# Tuning a minibinder against a bacterial phosphoesterase

The target is a phosphoesterase from a Deltaproteobacteria bacterium.

Target sequence: MIIGIIADSHDNVPVVKKAIAFLNEKNVNMVIHAGDYVAPFTVRLFKEFNCPWIGVFGNNDGEKKGLTVVSENRIQEPPYELNLGGKSVYIAHDIFPEFPDGNVPGRDIIISGHSHNASVEKRGNQVYINPGELCGYVSGKCTIALLDTEKLEAEIVEIK

Starting minibinder: LPPHRRLLDRRVVDEDQAIDALEEAQTAPGGRATVPSQSRQEGDETTYRSVFRNALVIDTVAKDGRLTLILSIDEEIARRQ

Predicted structure:
Amino acid sequence: MIIGIIADSHDNVPVVKKAIAFLNEKNVNMVIHAGDYVAPFTVRLFKEFNCPWIGVFGNNDGEKKGLTVVSENRIQEPPYELNLGGKSVYIAHDIFPEFPDGNVPGRDIIISGHSHNASVEKRGNQVYINPGELCGYVSGKCTIALLDTEKLEAEIVEIK
Amino acid sequence: LPPHRRLLDRRVVDEDQAIDALEEAQTAPGGRATVPSQSRQEGDETTYRSVFRNALVIDTVAKDGRLTLILSIDEEIARRQ
């Protein structure tokens, strides 16, 4: 499966629209949003995905009722775990409160956001993915990740 | 003072109008946000604030199923430009 991964969109409407168009053109199987959407009204934009999407709340997602309604219950409390393409997936906006040393044992794929710093790290048979910030306000770069669950490989892609 | 804030406009909007106003600001000259957008809850009112390098501030206030859009200028940011 090919998974689109985004995080920290922080209401950047034009970049969210570009990311949706890019991911739709790639025909990814699913999109995961690792938190920090912020305003429920901008989450309406994600209805334009041509594939299923799910997510978790981030630390700036205080209006949980509005976010739950607009996303049609696609946004869950972190941590959220699921199986994709035969791989175990752990999703949390920030992994360090539960795992202070940054190691999440017993899962194949670890997805997070929060730091606004894009990274893909292989650690033994695990891959750790932070897609970076979609919003670009902190780092100056608007990024997403593409994950291949069969290969257990991911790449960071800049949205321009 | 938040007295460095000069009101430009205040109106009730729907969600599409709120999205359009935000997008217009984000694509205008100097429309890069200074920080990631933030929310603030005060009682039953939630405010979503965006602050831009061109000194525009957009507050979208959610209360009782209504959205109110408040556009203002941060005069301190404007002076630095």

Every structure here, and every gain, loss or tie in binding, was computed rather than measured.

## The loop and its neighbors

The first mutant combined D16E, P36T and S37Y. In the binder's first helix, D16 formed a salt bridge with the target's R44. In its loop, P36 rested against the target's H10, H116, Y137 and V138, and S37 hydrogen-bonded to H10 and D11. Under these substitutions, predicted binding was far worse. The mutant could not be placed reliably on the target, so the cause stayed unclear, though tyrosine may have been too bulky for serine's spot.

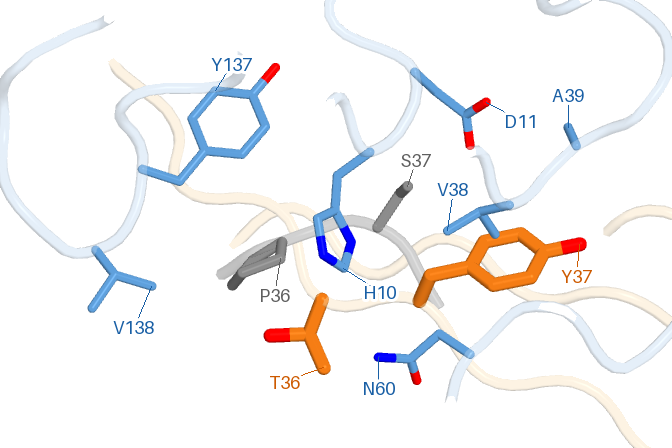
S37Y and P36T near the target's H10, D11 and Y137, overlaid on the parent's pose, with old side chains gray, new ones orange and target residues blue. In every panel, a dashed line is a polar contact in that particular model; the description keeps to bonds found in a majority of the models.

Next came T27L, S37H and Y48N. Besides the loop serine, these replaced helix residue T27, which touched the target's P14, and strand residue Y48, which covered its V38, A39, P40 and E63. The set was expected to weaken the complex greatly. L27 and H37 kept most of the old contacts, but N48 reached only A39 and E63. Losing the aromatic cover probably contributed.

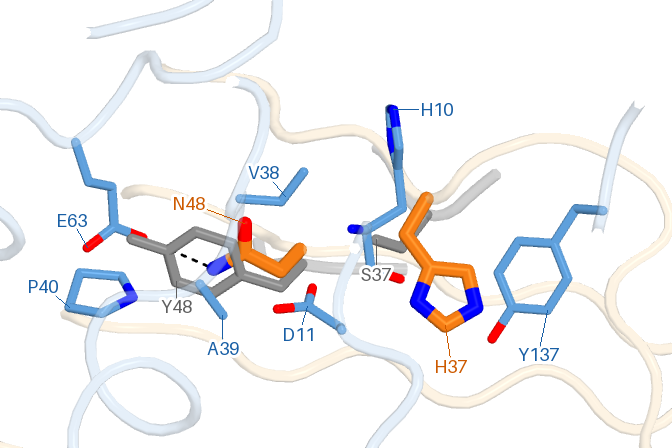
S37H and Y48N beside the target's H10, D11, A39 and E63.

R32I changed a loop residue that hydrogen-bonded to the target's G136 backbone, and T60S trimmed a strand residue lying against its F41. With both, the binder was predicted to rank alongside the parent, the best design so far, which was kept. I32 only grazed Y137, while S60 still met F41, joined by the binder's L67. The bond to G136 appeared dispensable.

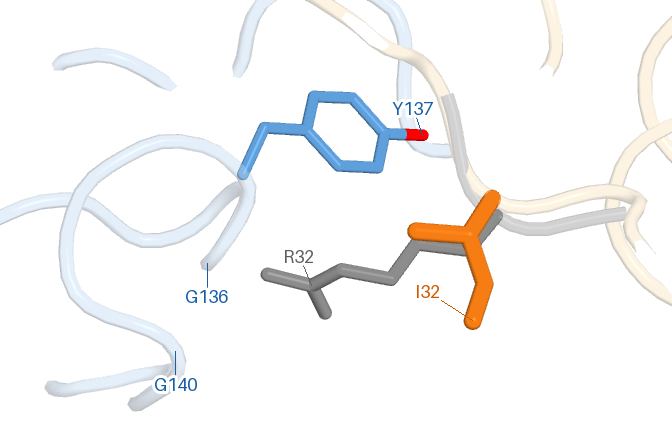
R32I near the target's G136 and Y137.

Q26A arrived with P36D, a second change to the loop proline. Helix residue Q26 hydrogen-bonded to the target's D11 and V13 backbone and to Y137, and touched N12 and P14. This variant was predicted to bind far less strongly. A26 kept only P14, D36 found no stable partner, and the binder's S37 lost a bond to H10. Helix and loop both seemed to loosen their hold.

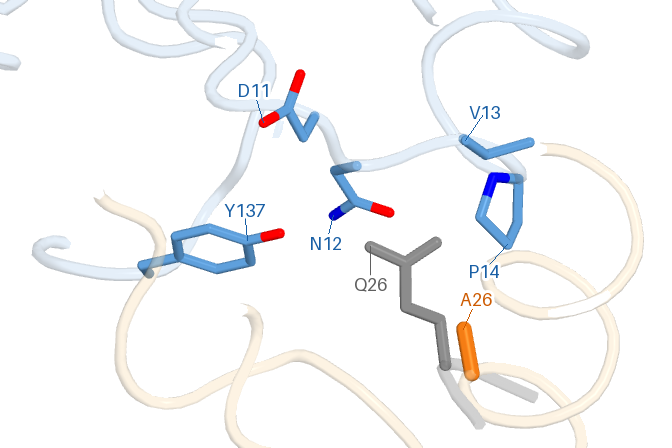
Q26A beside the target's D11, N12, V13 and P14.

D16L, A33R and Y48S replaced the binder's salt bridge partner for R44, a loop alanine touching the target's Y137, and the tyrosine over V38 to P40. Modelled binding was far worse under this combination. No trustworthy complex emerged, though leucine cannot form a salt bridge and serine offers little of tyrosine's surface.

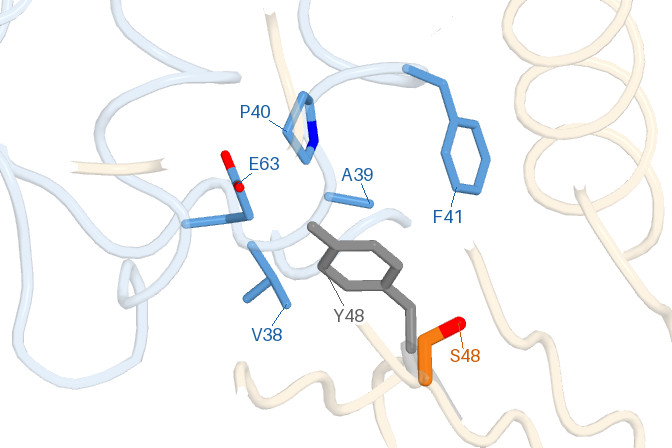
Y48S near the target's V38, A39 and P40, overlaid on the parent's pose.

## The first helix and the loop's edge

I19A shortened a helix residue nestled against the target's V13 and F41, while Q26Y replaced the glutamine bonded to the D11 and V13 backbone. The pair was expected to weaken the complex sharply. A19 hardly reached its partners, and Y26 bonded to Y137 but not to the backbone. Either thinner hydrophobic packing or the missing amide could have been responsible.

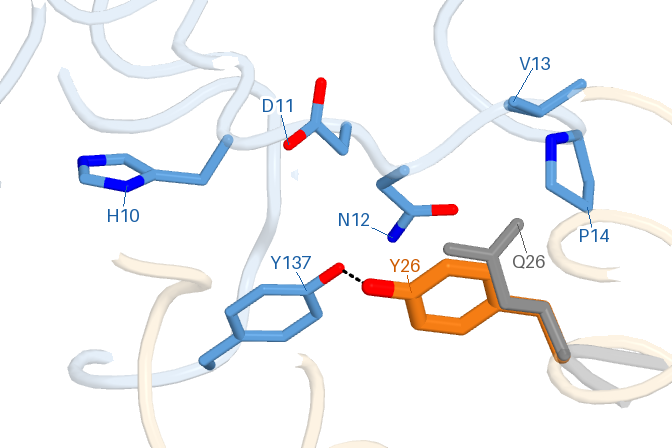
Q26Y among the target's D11, N12, P14 and Y137.

E15D shortened a helix residue that touched the target's F41 and paired with R44, and P36V replaced the proline by H10 and H116. With these, the binder ranked below the parent in predicted binding. D15 kept its contacts, but V36 touched only Y137, and the binder's S37 lost its bonds to H10. Proline's rigid ring may have been holding the loop in shape.

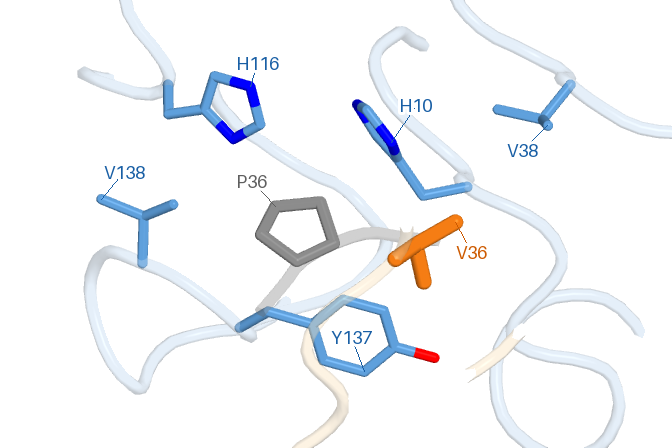
P36V near the target's H10, H116, Y137 and V138.

T27F and R32L altered the binder's contacts with the target's P14 and G136. The variant was expected to bind much less strongly. F27 still touched P14, but the binder's Q26 lost its backbone hydrogen bonds, and L32 had no lasting contact. Since R32I had been tolerated, the likelier culprit was the large ring at 27 displacing the helix.

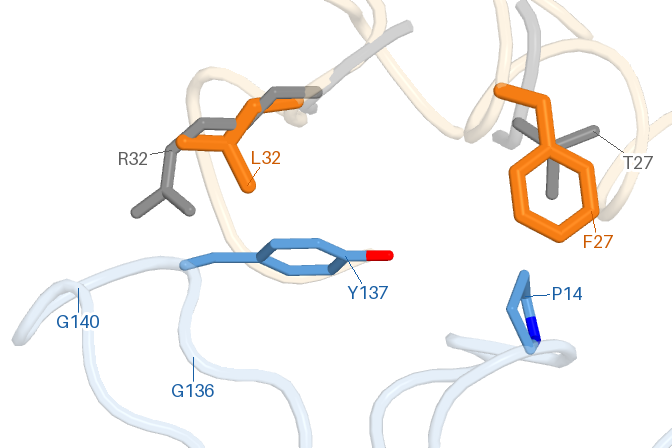
T27F and R32L near the target's P14, G136 and Y137.

## The strands and the surrounding contacts

Q41R changed a binder strand residue with no stable target contact, and T60I changed the threonine against the target's F41. Under this pair, predicted binding was better, and the mutant became the parent. The binder's R41 formed a salt bridge with the target's E63, and its T46 gained a hydrogen bond there. I60 and now Y48 both touched F41. Charge pairing and a more hydrophobic neighbor for that ring could each have helped.

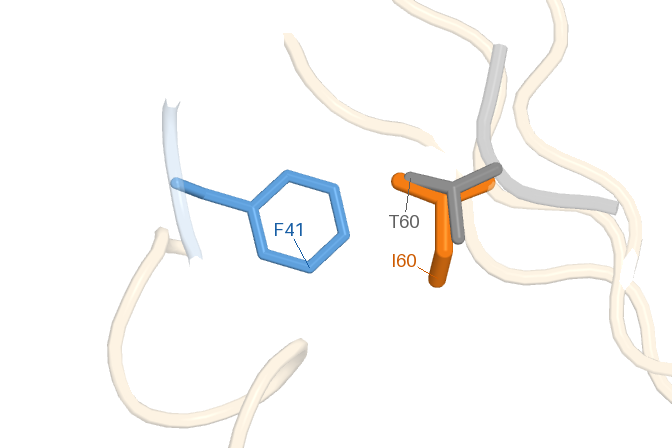
T60I against the target's F41.

Q26K and P36S revisited the helix glutamine bonded to the target's backbone and the proline against H10, Y137 and V138. They came with Q38Y, at a strand position skimming the target's V38 and N60. The trio was expected to weaken the complex severely. K26 bonded to the H10 and D11 backbone but not V13, and S36 merely brushed Y137. Y38 added little, so a disturbed helix and loop seemed the likelier cause.

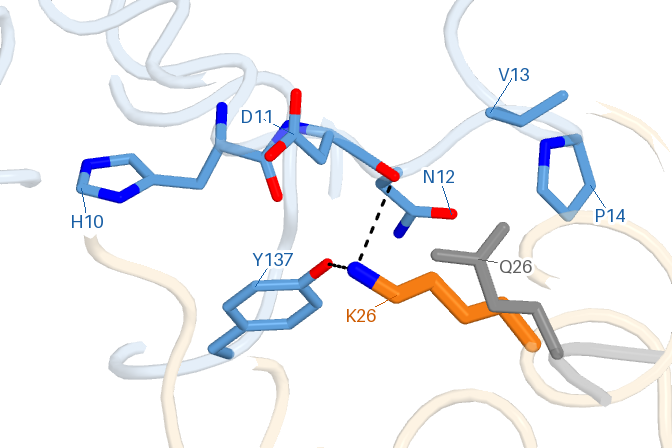
Q26K beside the target's H10, D11, P14 and Y137.

V12I and D20E changed binder residues with no steady partner on the target, while T46V replaced the strand threonine bonded to E63. With all three, the binder was predicted to rank above the parent, and it took over that role. V46 still touched E63 without the hydrogen bond, and I12 and E20 stayed clear of the target. The contacts did not explain the gain.

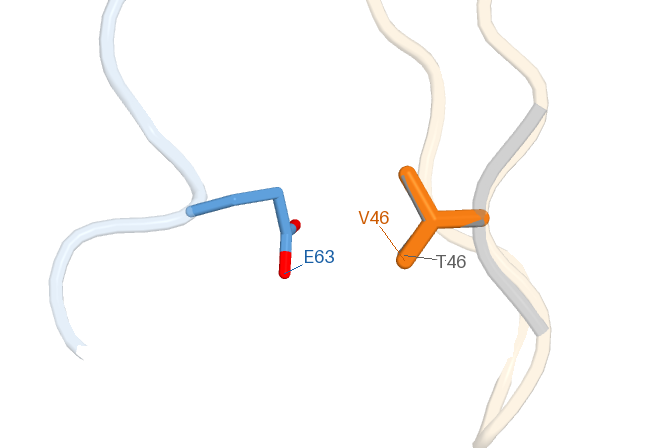
T46V beside the target's E63.

I12V and R41Q restored two starting residues, one away from the target and one where arginine paired with E63. This variant was predicted to bind less strongly. Neither V12 nor Q41 held a target contact, which pointed to the lost salt bridge, although position 12 could have mattered indirectly.

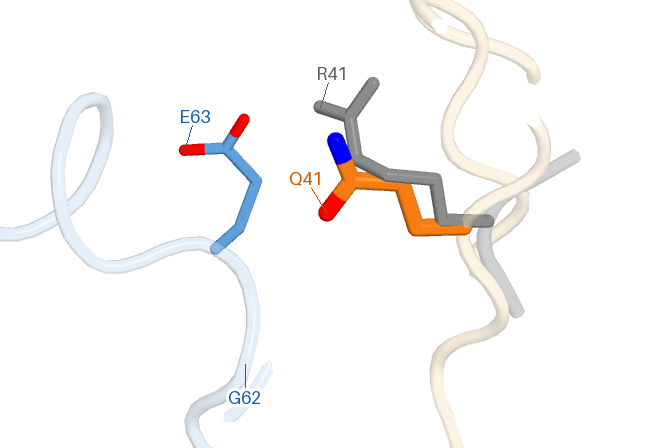
R41Q near the target's G62 and E63.

## Around the target's V13 and F41

I19W and L22F enlarged helix residues that both touched the target's V13, with I19 also meeting F41. S37E replaced the serine bonded to H10 and D11. Under these substitutions, computed binding was far worse. No reliable arrangement was found. The rings may have crowded the helix, and glutamate would have put a negative charge beside the target's D11.

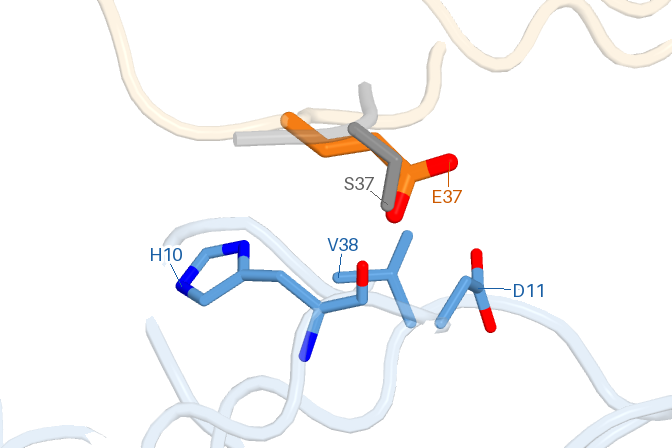
S37E near the target's H10, D11 and V38.

I19A returned with R41H, changing the binder's contacts with V13 and F41 and its salt bridge to E63. The pair was expected to leave the complex much weaker. A19 again fell short of its partners, H41 touched G62 and E63 without a salt bridge, and the binder's E15 lost its pairing with R44. Both packing and charge pairing apparently suffered.

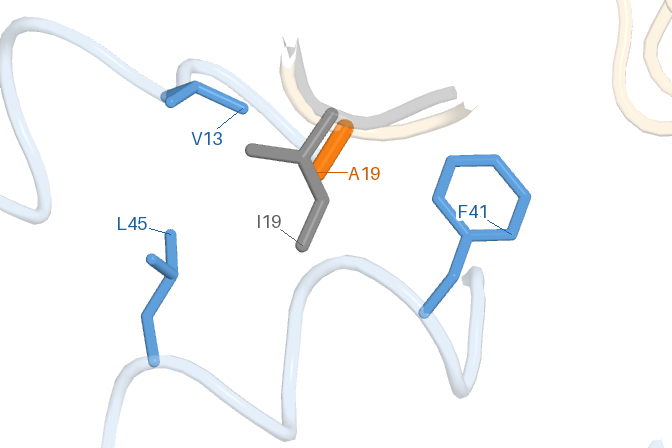
I19A near the target's V13, F41 and L45.

E15Y replaced the glutamate by the target's F41 and R44, and V46N replaced the valine against E63. With these, the binder fell below the parent in modelled binding. Y15 touched F41, R44 and V70 but could not form the salt bridge, while N46 hydrogen-bonded to E63. The new contacts seemingly failed to make up for what was lost.

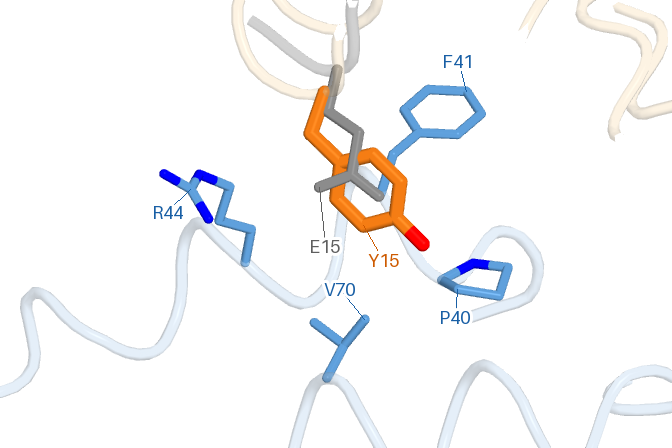
E15Y beside the target's F41, R44 and V70.

## Around the target's Y137 and D11

R32W replaced the loop arginine, which in this parent bonded to the target's G136 and Y137 backbone. S50Q lengthened a strand residue with no steady target contact. The variant was predicted to bind more strongly, and it became the parent. W32 lay against G136 and Y137, and Q50 lightly touched H10, D11 and Y137. Tryptophan's broad ring may have suited this surface, though neither substitution was tested alone.

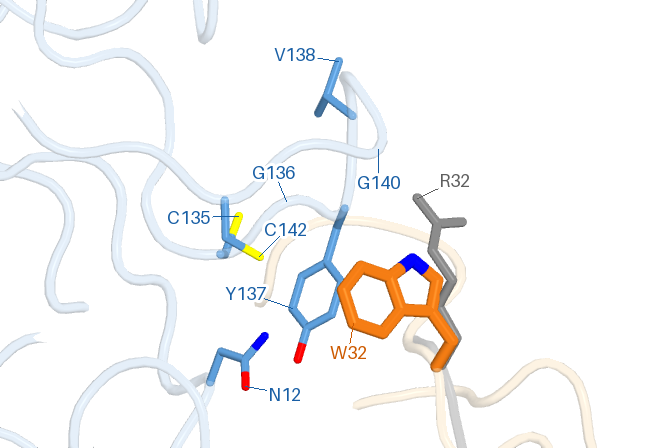
R32W beside the target's G136 and Y137.

L22K replaced the helix leucine against the target's V13 and F41, and Q50S withdrew the glutamine near H10, D11 and Y137. Under this pair, predicted binding was far worse. K22 touched D11 and F41 but left V13, and S50 lost contact. Serine had served at 50 in earlier parents, so a charge in the hydrophobic patch was the likelier problem.

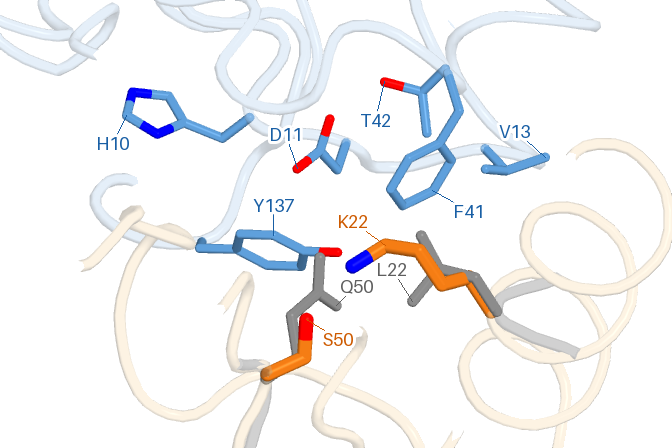
L22K and Q50S near the target's D11, V13, F41 and Y137.

R41V removed the binder's salt bridge partner for E63, while Q50R put a positive charge where glutamine had brushed D11. Together they were expected to weaken the complex greatly. R50 formed a salt bridge with D11, but the binder's S37 lost its hydrogen bond there, and V41 scarcely reached E63. The new arginine may have competed with the loop.

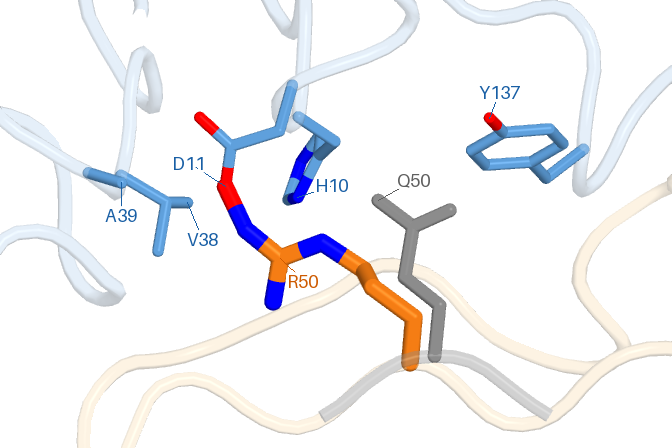
Q50R near the target's H10, D11 and Y137.

## What this target wants

The best design was the R32W and S50Q mutant, which also carried V12I, D20E, Q41R, T46V and T60I. It was predicted to bind far better than the start, with a confidently modelled interface.

Final minibinder: LPPHRRLLDRRIVDEDQAIEALEEAQTAPGGWATVPSQSRREGDEVTYRQVFRNALVIDIVAKDGRLTLILSIDEEIARRQ

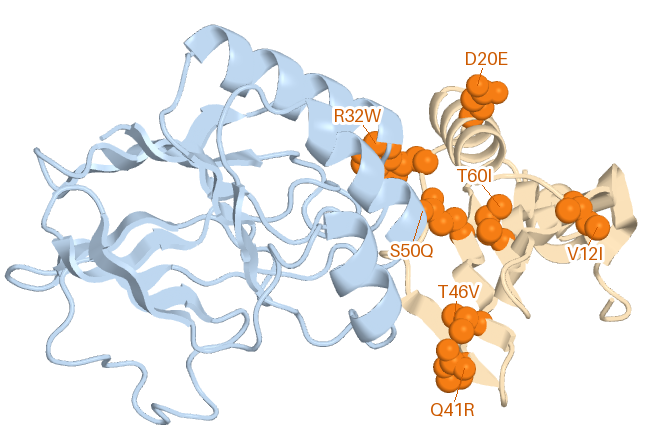
The final complex, with the target pale blue, the binder pale orange and side chains that differ from the start as orange spheres.

Substitutions always came in groups, so these preferences are inferences. The predictions favored medium-sized hydrophobic residues, the binder's I19 and L22, against the target's V13 and F41, with I60 also at F41 and aromatic Y48 over V38 to P40. Around this patch they favored complementary charges: the binder's E15 and D16 facing R44, and its R41 facing E63. The binder's E23 also paired with K17, though it was never varied.

Near the target's H10, D11 and Y137, the predictions favored keeping Q26 for its backbone hydrogen bonds, a small T27 beside it, and the rigid P36 and compact, polar S37 in the loop. W32 together with Q50 improved this region's predicted fit.

The changes to avoid were those that recurred or stood out in mutants predicted to be weaker: replacing Q26, P36 or S37, shrinking I19 or Y48, adding bulk or charge at 19, 22 or 27, and giving up the salt bridge to E63.